# Mutating a minibinder against endo-polygalacturonase

Target, endo-polygalacturonase from Diabrotica virgifera virgifera: MVFNGIKCTGSHGLSFSAGSNTNDHAKYATINNITFSNCELKDGAIGIHVKTKRGTGLITNVTYDHITMTGMQKDGIYINQDYGDVGNTTRDFQITNLKVSNVEGSIHGKGARAVHIVCNDKKCANWQWSNIDISGGAKDYCNFHPTGFDC

Starting binder, 64 residues: MTIKIEIQFGDGVRLKIVYNTLIIRFPDGREVRYELEKVAKVEFIDDDTLEVTFKDGTRERIRL

The site lay near the target's N-terminus. The starting binder's fifth strand paired with the backbone of target Val2 and Asn4, while its first strand laid hydrophobic side chains against target Phe3, Ile6, Phe16 and Phe36. Every structure and outcome here was computed by a model, not measured. Each mutant was made from, and compared with, the best binder so far, called the reference.

1. Changing methionine 1 to asparagine, lysine 41 to glutamate and valine 42 to alanine made the binder less likely to bind, by the model. These residues had rested against target Lys27, Val2 and Phe3, respectively. The mutant could not be placed reliably, so its contacts offered no explanation.

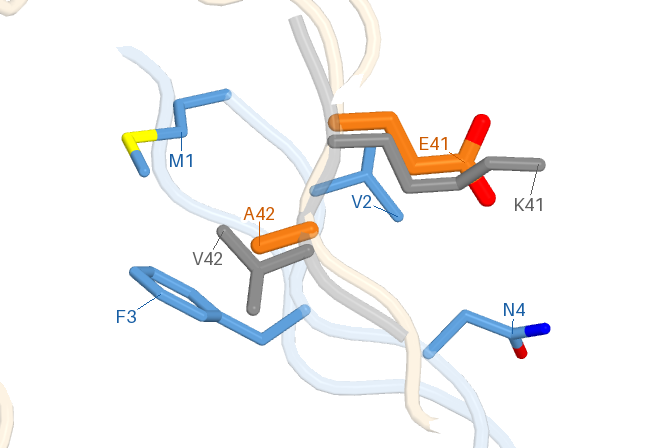
Valine 42 to alanine and lysine 41 to glutamate near target Met1 to Asn4, with old side chains gray, new ones orange and target residues blue. The close-ups each come from a single predicted structure, whose polar contacts are dashed; the text goes by what most predictions agree on, which may be fewer bonds.

2. Threonine 2 to tyrosine with glutamate 6 to threonine left the predicted chance of binding about the same. Loop position 2 only brushed the target with either side chain. Thr6, on the first strand, added a backbone hydrogen bond to target Ser15, but the reference stood.

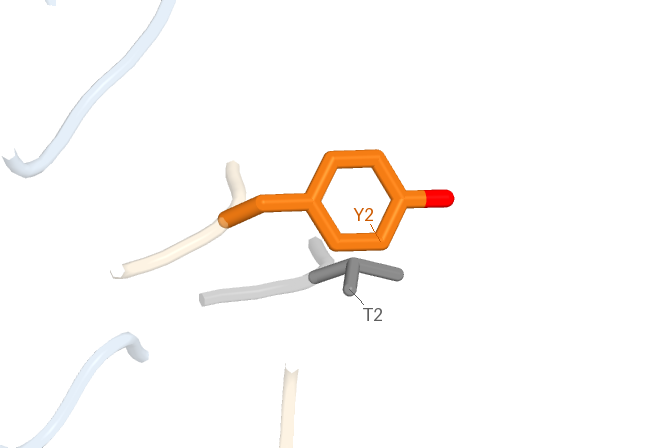
Threonine 2 to tyrosine, with no target residue near enough to draw.

3. With threonine 2 to leucine, isoleucine 5 to leucine and glycine 10 to tyrosine, the model found binding about as likely as before. Leu5 reached target Phe3 and Phe36 as well as Phe16, and Tyr10 made a backbone hydrogen bond to target Lys7. Binder Asp47 lost its salt bridge to that lysine, perhaps offsetting the gains. Nothing was kept.

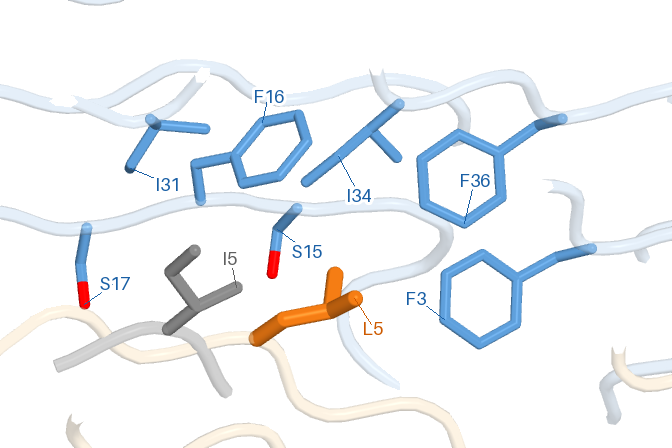
Isoleucine 5 to leucine among target Phe3, Phe16 and Phe36.

4. Methionine 1 to glutamine, glutamate 6 to threonine and phenylalanine 44 to glutamine gave a mutant far more likely to bind, by the model. Phe44, on the fifth strand, had simply leaned on target Ile6. Gln44 kept that contact, paired its backbone with target Asn4 and hydrogen-bonded to the backbone of target Lys7, which a phenyl ring cannot do. Gln1 moved from target Lys27 to Ala29, and binder Gln8 gained a backbone bond to target Thr9. All three mutations entered the reference, their separate contributions unknown.

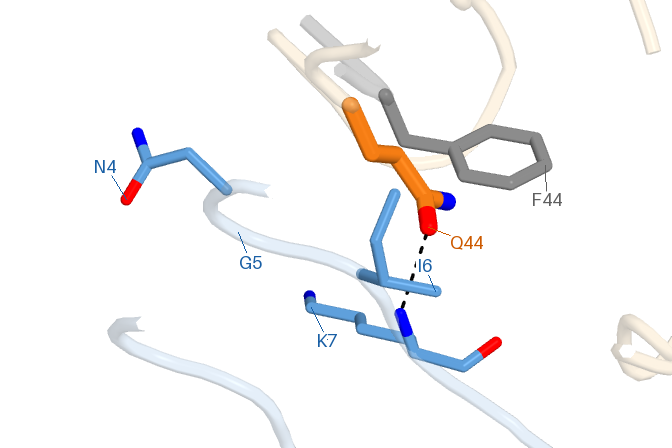
Phenylalanine 44 to glutamine beside target Asn4, Ile6 and Lys7.

5. Isoleucine 7 to lysine plus glutamine 8 to arginine lowered the modelled likelihood of binding. Lys7 put a charge among target Phe3, Leu14 and Phe36, where it was probably poorly solvated. Arg8 stayed against target Ser11 but lost the backbone bond to Thr9.

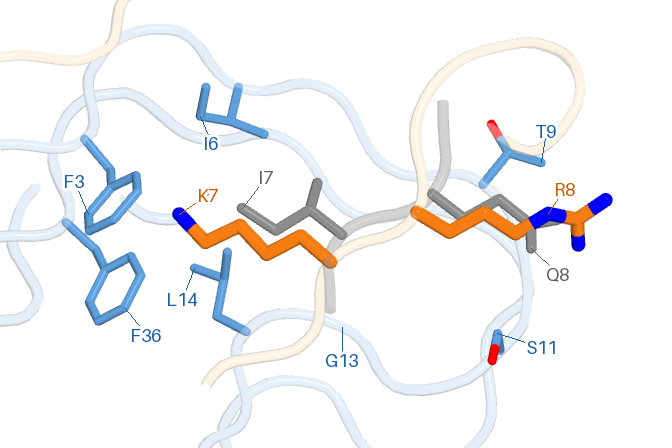
Isoleucine 7 to lysine and glutamine 8 to arginine near target Phe3, Thr9, Ser11 and Leu14.

6. Isoleucine 5 to leucine, alone this time, made binding more likely in the model. Ile5 had contacted target Phe16, whereas Leu5 also reached Phe36. Leucine branches farther from the backbone, which may have suited the space between those rings. This became the reference.

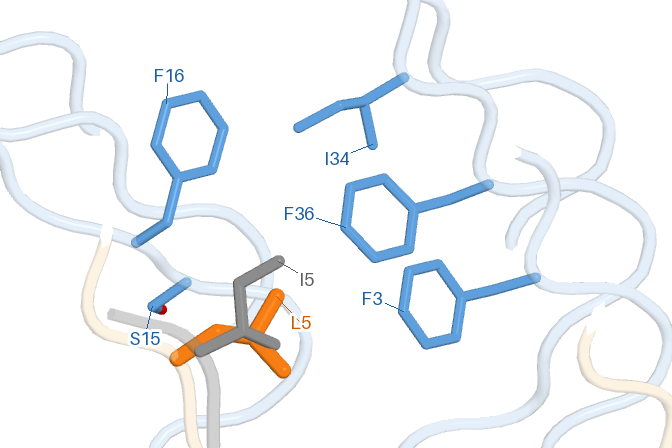
Isoleucine 5 to leucine beside target Phe16 and Phe36.

7. The mutant with isoleucine 7 to methionine and glutamine 8 to histidine was predicted less likely to bind. Met7 traded target Ile6 for Phe36. His8 kept the backbone pairing with target Thr9 but lacked the extra hydrogen bond that glutamine's side chain had made there, a possible cost.

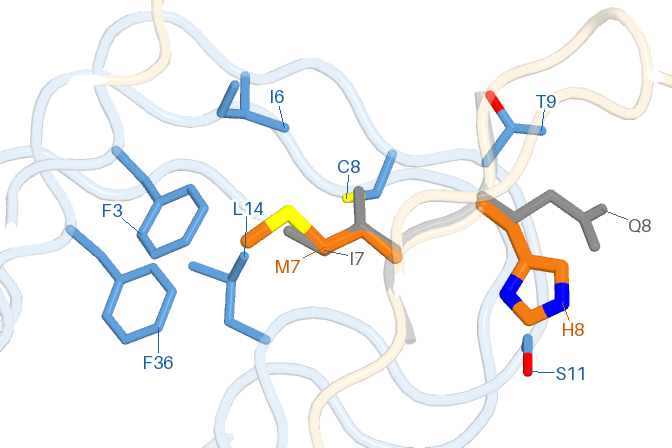
Isoleucine 7 to methionine and glutamine 8 to histidine near target Ile6, Thr9 and Phe36.

8. Leucine 15 to isoleucine and glutamate 43 to aspartate together reduced the computed chance of binding. Ile15, on the second strand, still met target Phe3. The shorter Asp43 still hydrogen-bonded to target Asn4 but no longer lay against it. Binder Ile7 also lost target Ile6 and Cys8, suggesting disturbed hydrophobic packing.

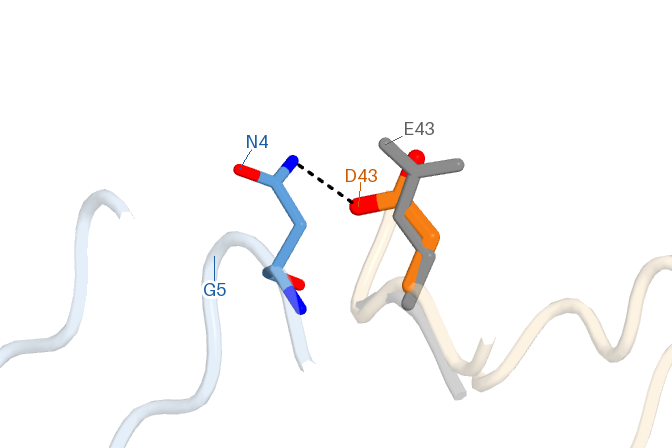
Glutamate 43 to aspartate beside target Asn4 and Gly5.

9. After lysine 4 to alanine and valine 39 to serine, the binder was far less likely to bind, by the model. Ala4 retained the backbone bond to target Ser17, and loop residue Ser39 still touched target Met1, though serine is a poorer partner for that greasy side chain. Binder Ile7 again lost target Ile6 and Cys8. The contacts did not explain so large a drop.

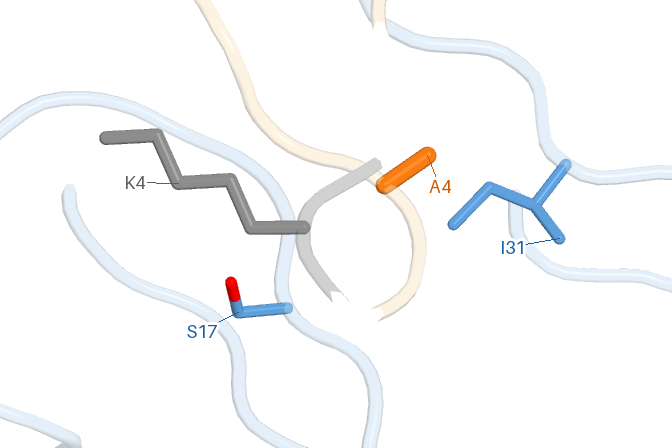
Lysine 4 to alanine near target Ser17 and Ile31.

10. Combining isoleucine 7 to methionine, phenylalanine 9 to proline and glutamate 43 to tryptophan made predicted binding less likely. Pro9 gave up the contact with target Ile6, Trp43 lost the hydrogen bond to target Asn4, and the first strand came unpaired from target Thr9 and Ser17. Proline has no backbone NH and fits strands badly, which may have contributed.

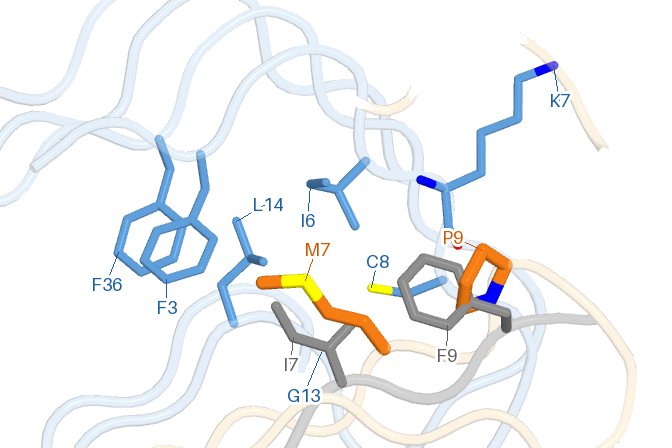
Isoleucine 7 to methionine and phenylalanine 9 to proline near target Phe3, Ile6 and Lys7.

11. Glutamate 43 to aspartate by itself made no appreciable difference to the modelled chance of binding, and was not kept. Either acid could hydrogen-bond to target Asn4. That pointed to Ile15, alone or in combination, as the trouble in mutant 8.

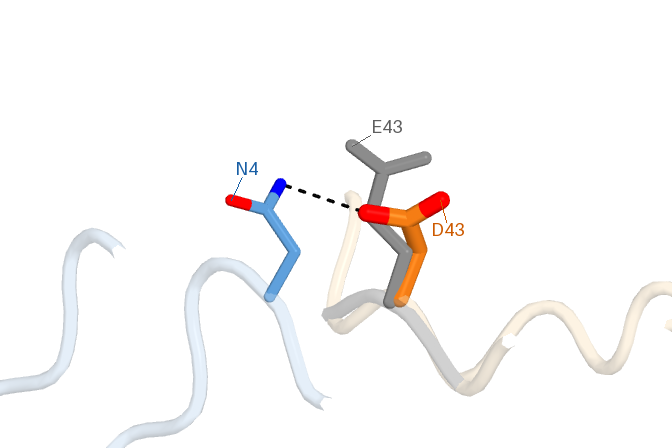
Glutamate 43 to aspartate beside target Asn4.

12. Isoleucine 7 to methionine with phenylalanine 9 to leucine was more likely to bind, by the model. Met7 exchanged target Ile6 for Phe36 while keeping Phe3, Cys8 and Leu14, and Leu9 covered Ile6 as Phe9 had. Binder Leu5 gained target Phe3, and binder Thr6 met target His12 and paired with Ser15. Since Met7 had also appeared in two losing mutants, its value seemed to depend on the accompanying mutations. Both changes joined the reference.

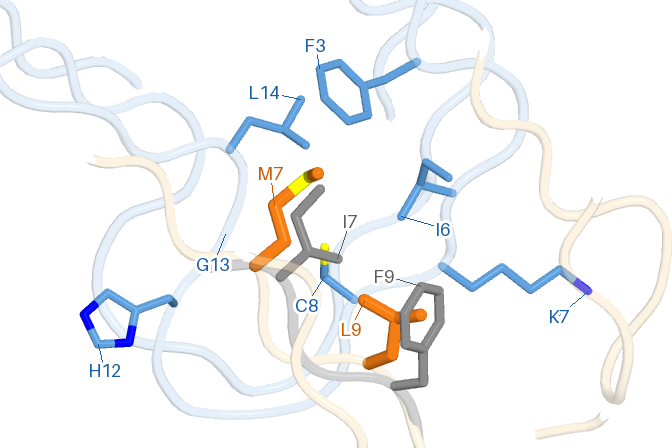
Isoleucine 7 to methionine and phenylalanine 9 to leucine near target Phe3, Ile6, Cys8 and Leu14.

13. Arginine 14 to lysine, isoleucine 17 to phenylalanine and alanine 40 to methionine lowered the predicted likelihood of binding. Lys14 lost arginine's glancing contact with target Ser11 and His12, Phe17 still met target Phe3, and Met40 kept the backbone bond to target Val2. These small differences left the result unexplained.

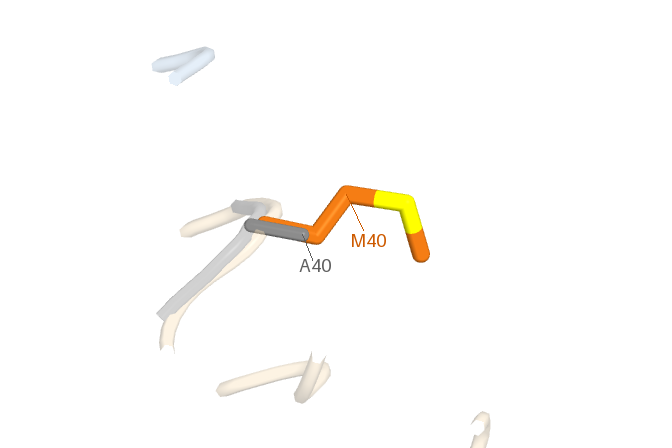
Alanine 40 to methionine, with no target residue close enough to show.

14. Glutamine 8 to methionine, glutamate 43 to lysine and aspartate 47 to glutamate yielded a binder the model considered less likely to bind. Gln8 had nestled along the target's Gly10 to His12 loop, but Met8 held only Thr9 and Ser11. Lys43 lost the hydrogen bond to target Asn4, and Glu47, despite its unchanged charge, lost the salt bridge to target Lys7. Any of these could have mattered.

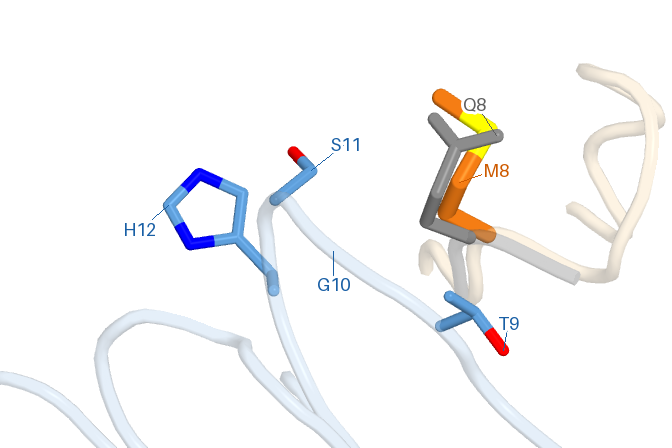
Glutamine 8 to methionine beside target Thr9 to His12.

15. The single mutation glutamine 44 to threonine left the binder far less likely to bind, by the model. Thr44 kept the backbone pairing with target Asn4 and hydrogen-bonded to the backbone of Gly5, but lost target Ile6 and Lys7. Polarity alone was apparently insufficient: glutamine's length seemed necessary to lie along those residues and reach the Lys7 backbone.

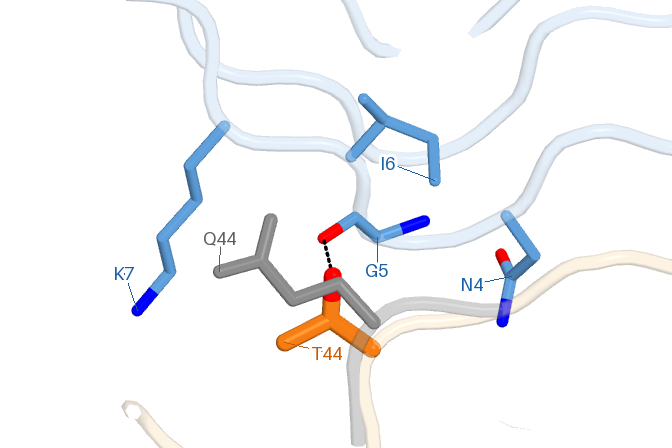
Glutamine 44 to threonine beside target Asn4 to Lys7.

16. With leucine 5 to phenylalanine, glutamine 8 to asparagine and aspartate 47 to glutamate, the computed chance of binding fell sharply. Phe5 kept target Phe16 and Phe36 but lost Phe3. Asn8, perhaps too short for the target's loop, retained only the backbone bond to Thr9. Glu47 again missed target Lys7.

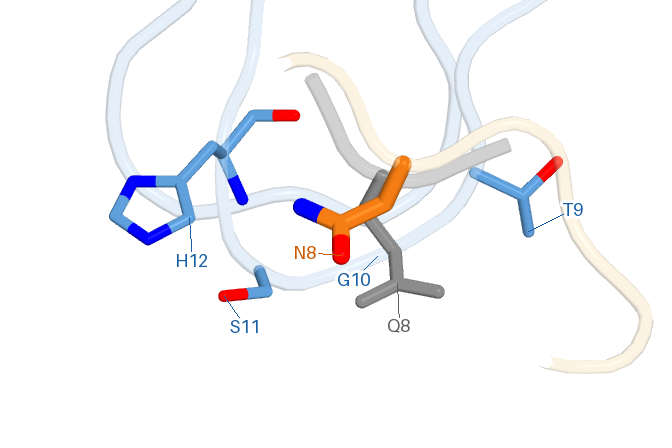
Glutamine 8 to asparagine beside target Thr9 to His12.

17. Glutamine 1 to tryptophan and methionine 7 to glutamate made binding far less likely in the model. Trp1 settled against target Lys27 and Ala29, but Glu7 lost target Phe3 and Phe36, and the first strand's backbone bonds to target Ser15 and Ser17 disappeared. As with lysine earlier, a charge probably suited this hydrophobic patch poorly.

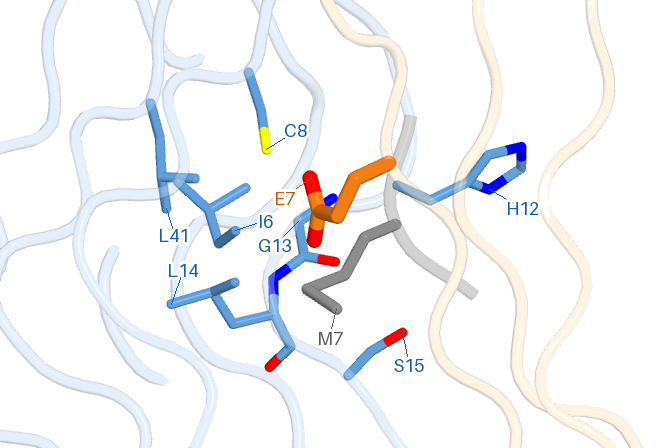
Methionine 7 to glutamate near target Ile6, Cys8 and Leu14.

18. The mutant carrying threonine 2 to serine, leucine 9 to asparagine and lysine 41 to glutamate was predicted far less likely to bind. Polar Asn9 let go of target Ile6, while Glu41 stayed against target Val2. The binder sat differently, with Ser2 leaving target Tyr28 and pairing with Ser17 in place of binder Lys4, suggesting that the first strand had slipped out of register.

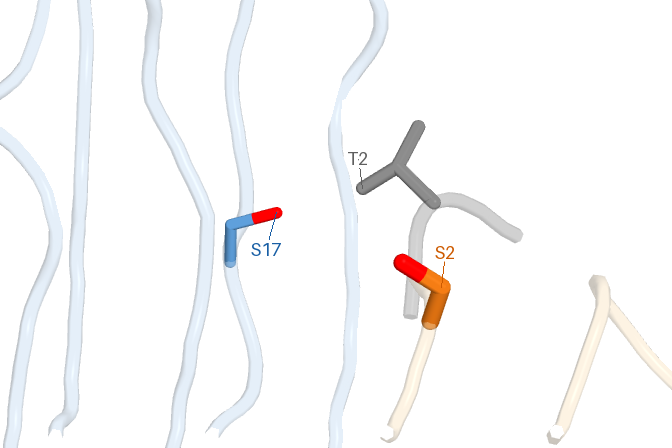
Threonine 2 to serine near target Ser17, with the old binder overlaid on the new pose.

The best design was mutant 12, which carried Gln1, Leu5, Thr6, Met7, Leu9 and Gln44. By the model, it was far more likely to bind than the starting design, and its interface was predicted with confidence.

Final binder: QTIKLTMQLGDGVRLKIVYNTLIIRFPDGREVRYELEKVAKVEQIDDDTLEVTFKDGTRERIRL

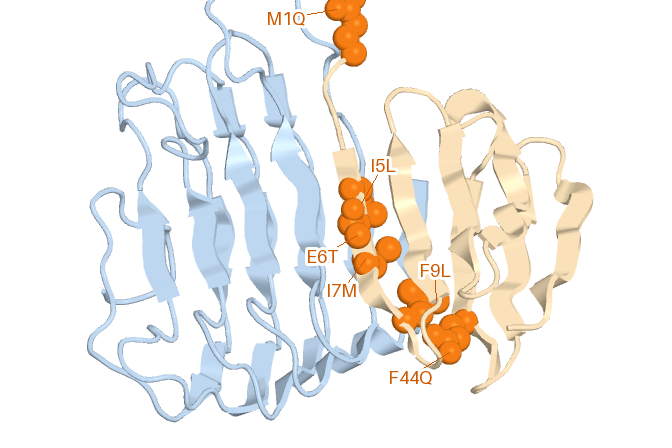
The final complex, with the target pale blue, the binder pale orange and side chains that differ from the start as orange spheres.

The predictions favored a binder that paired with the target's backbone along two strands: binder positions 4, 6 and 8 with target Ser17, Ser15 and Thr9, and positions 40, 42 and 44 with target Val2 and Asn4. Between them, the target's Phe3, Ile6, Leu14, Phe16 and Phe36 called for hydrophobic side chains, best supplied by Leu5 and the Met7 and Leu9 pair, with binder Leu15, Ile17 and Val42 also against Phe3. At the polar margins, the model preferred a long glutamine at 44 and retained Gln8 along the target's loop, either acid at 43 for target Asn4, and Asp47 for target Lys7.

The clearest thing to avoid was shortening Gln44 to threonine. Charge at 7, proline or asparagine at 9, replacements for Gln8 and glutamate at 47 also accompanied poorer predictions, though always alongside other mutations.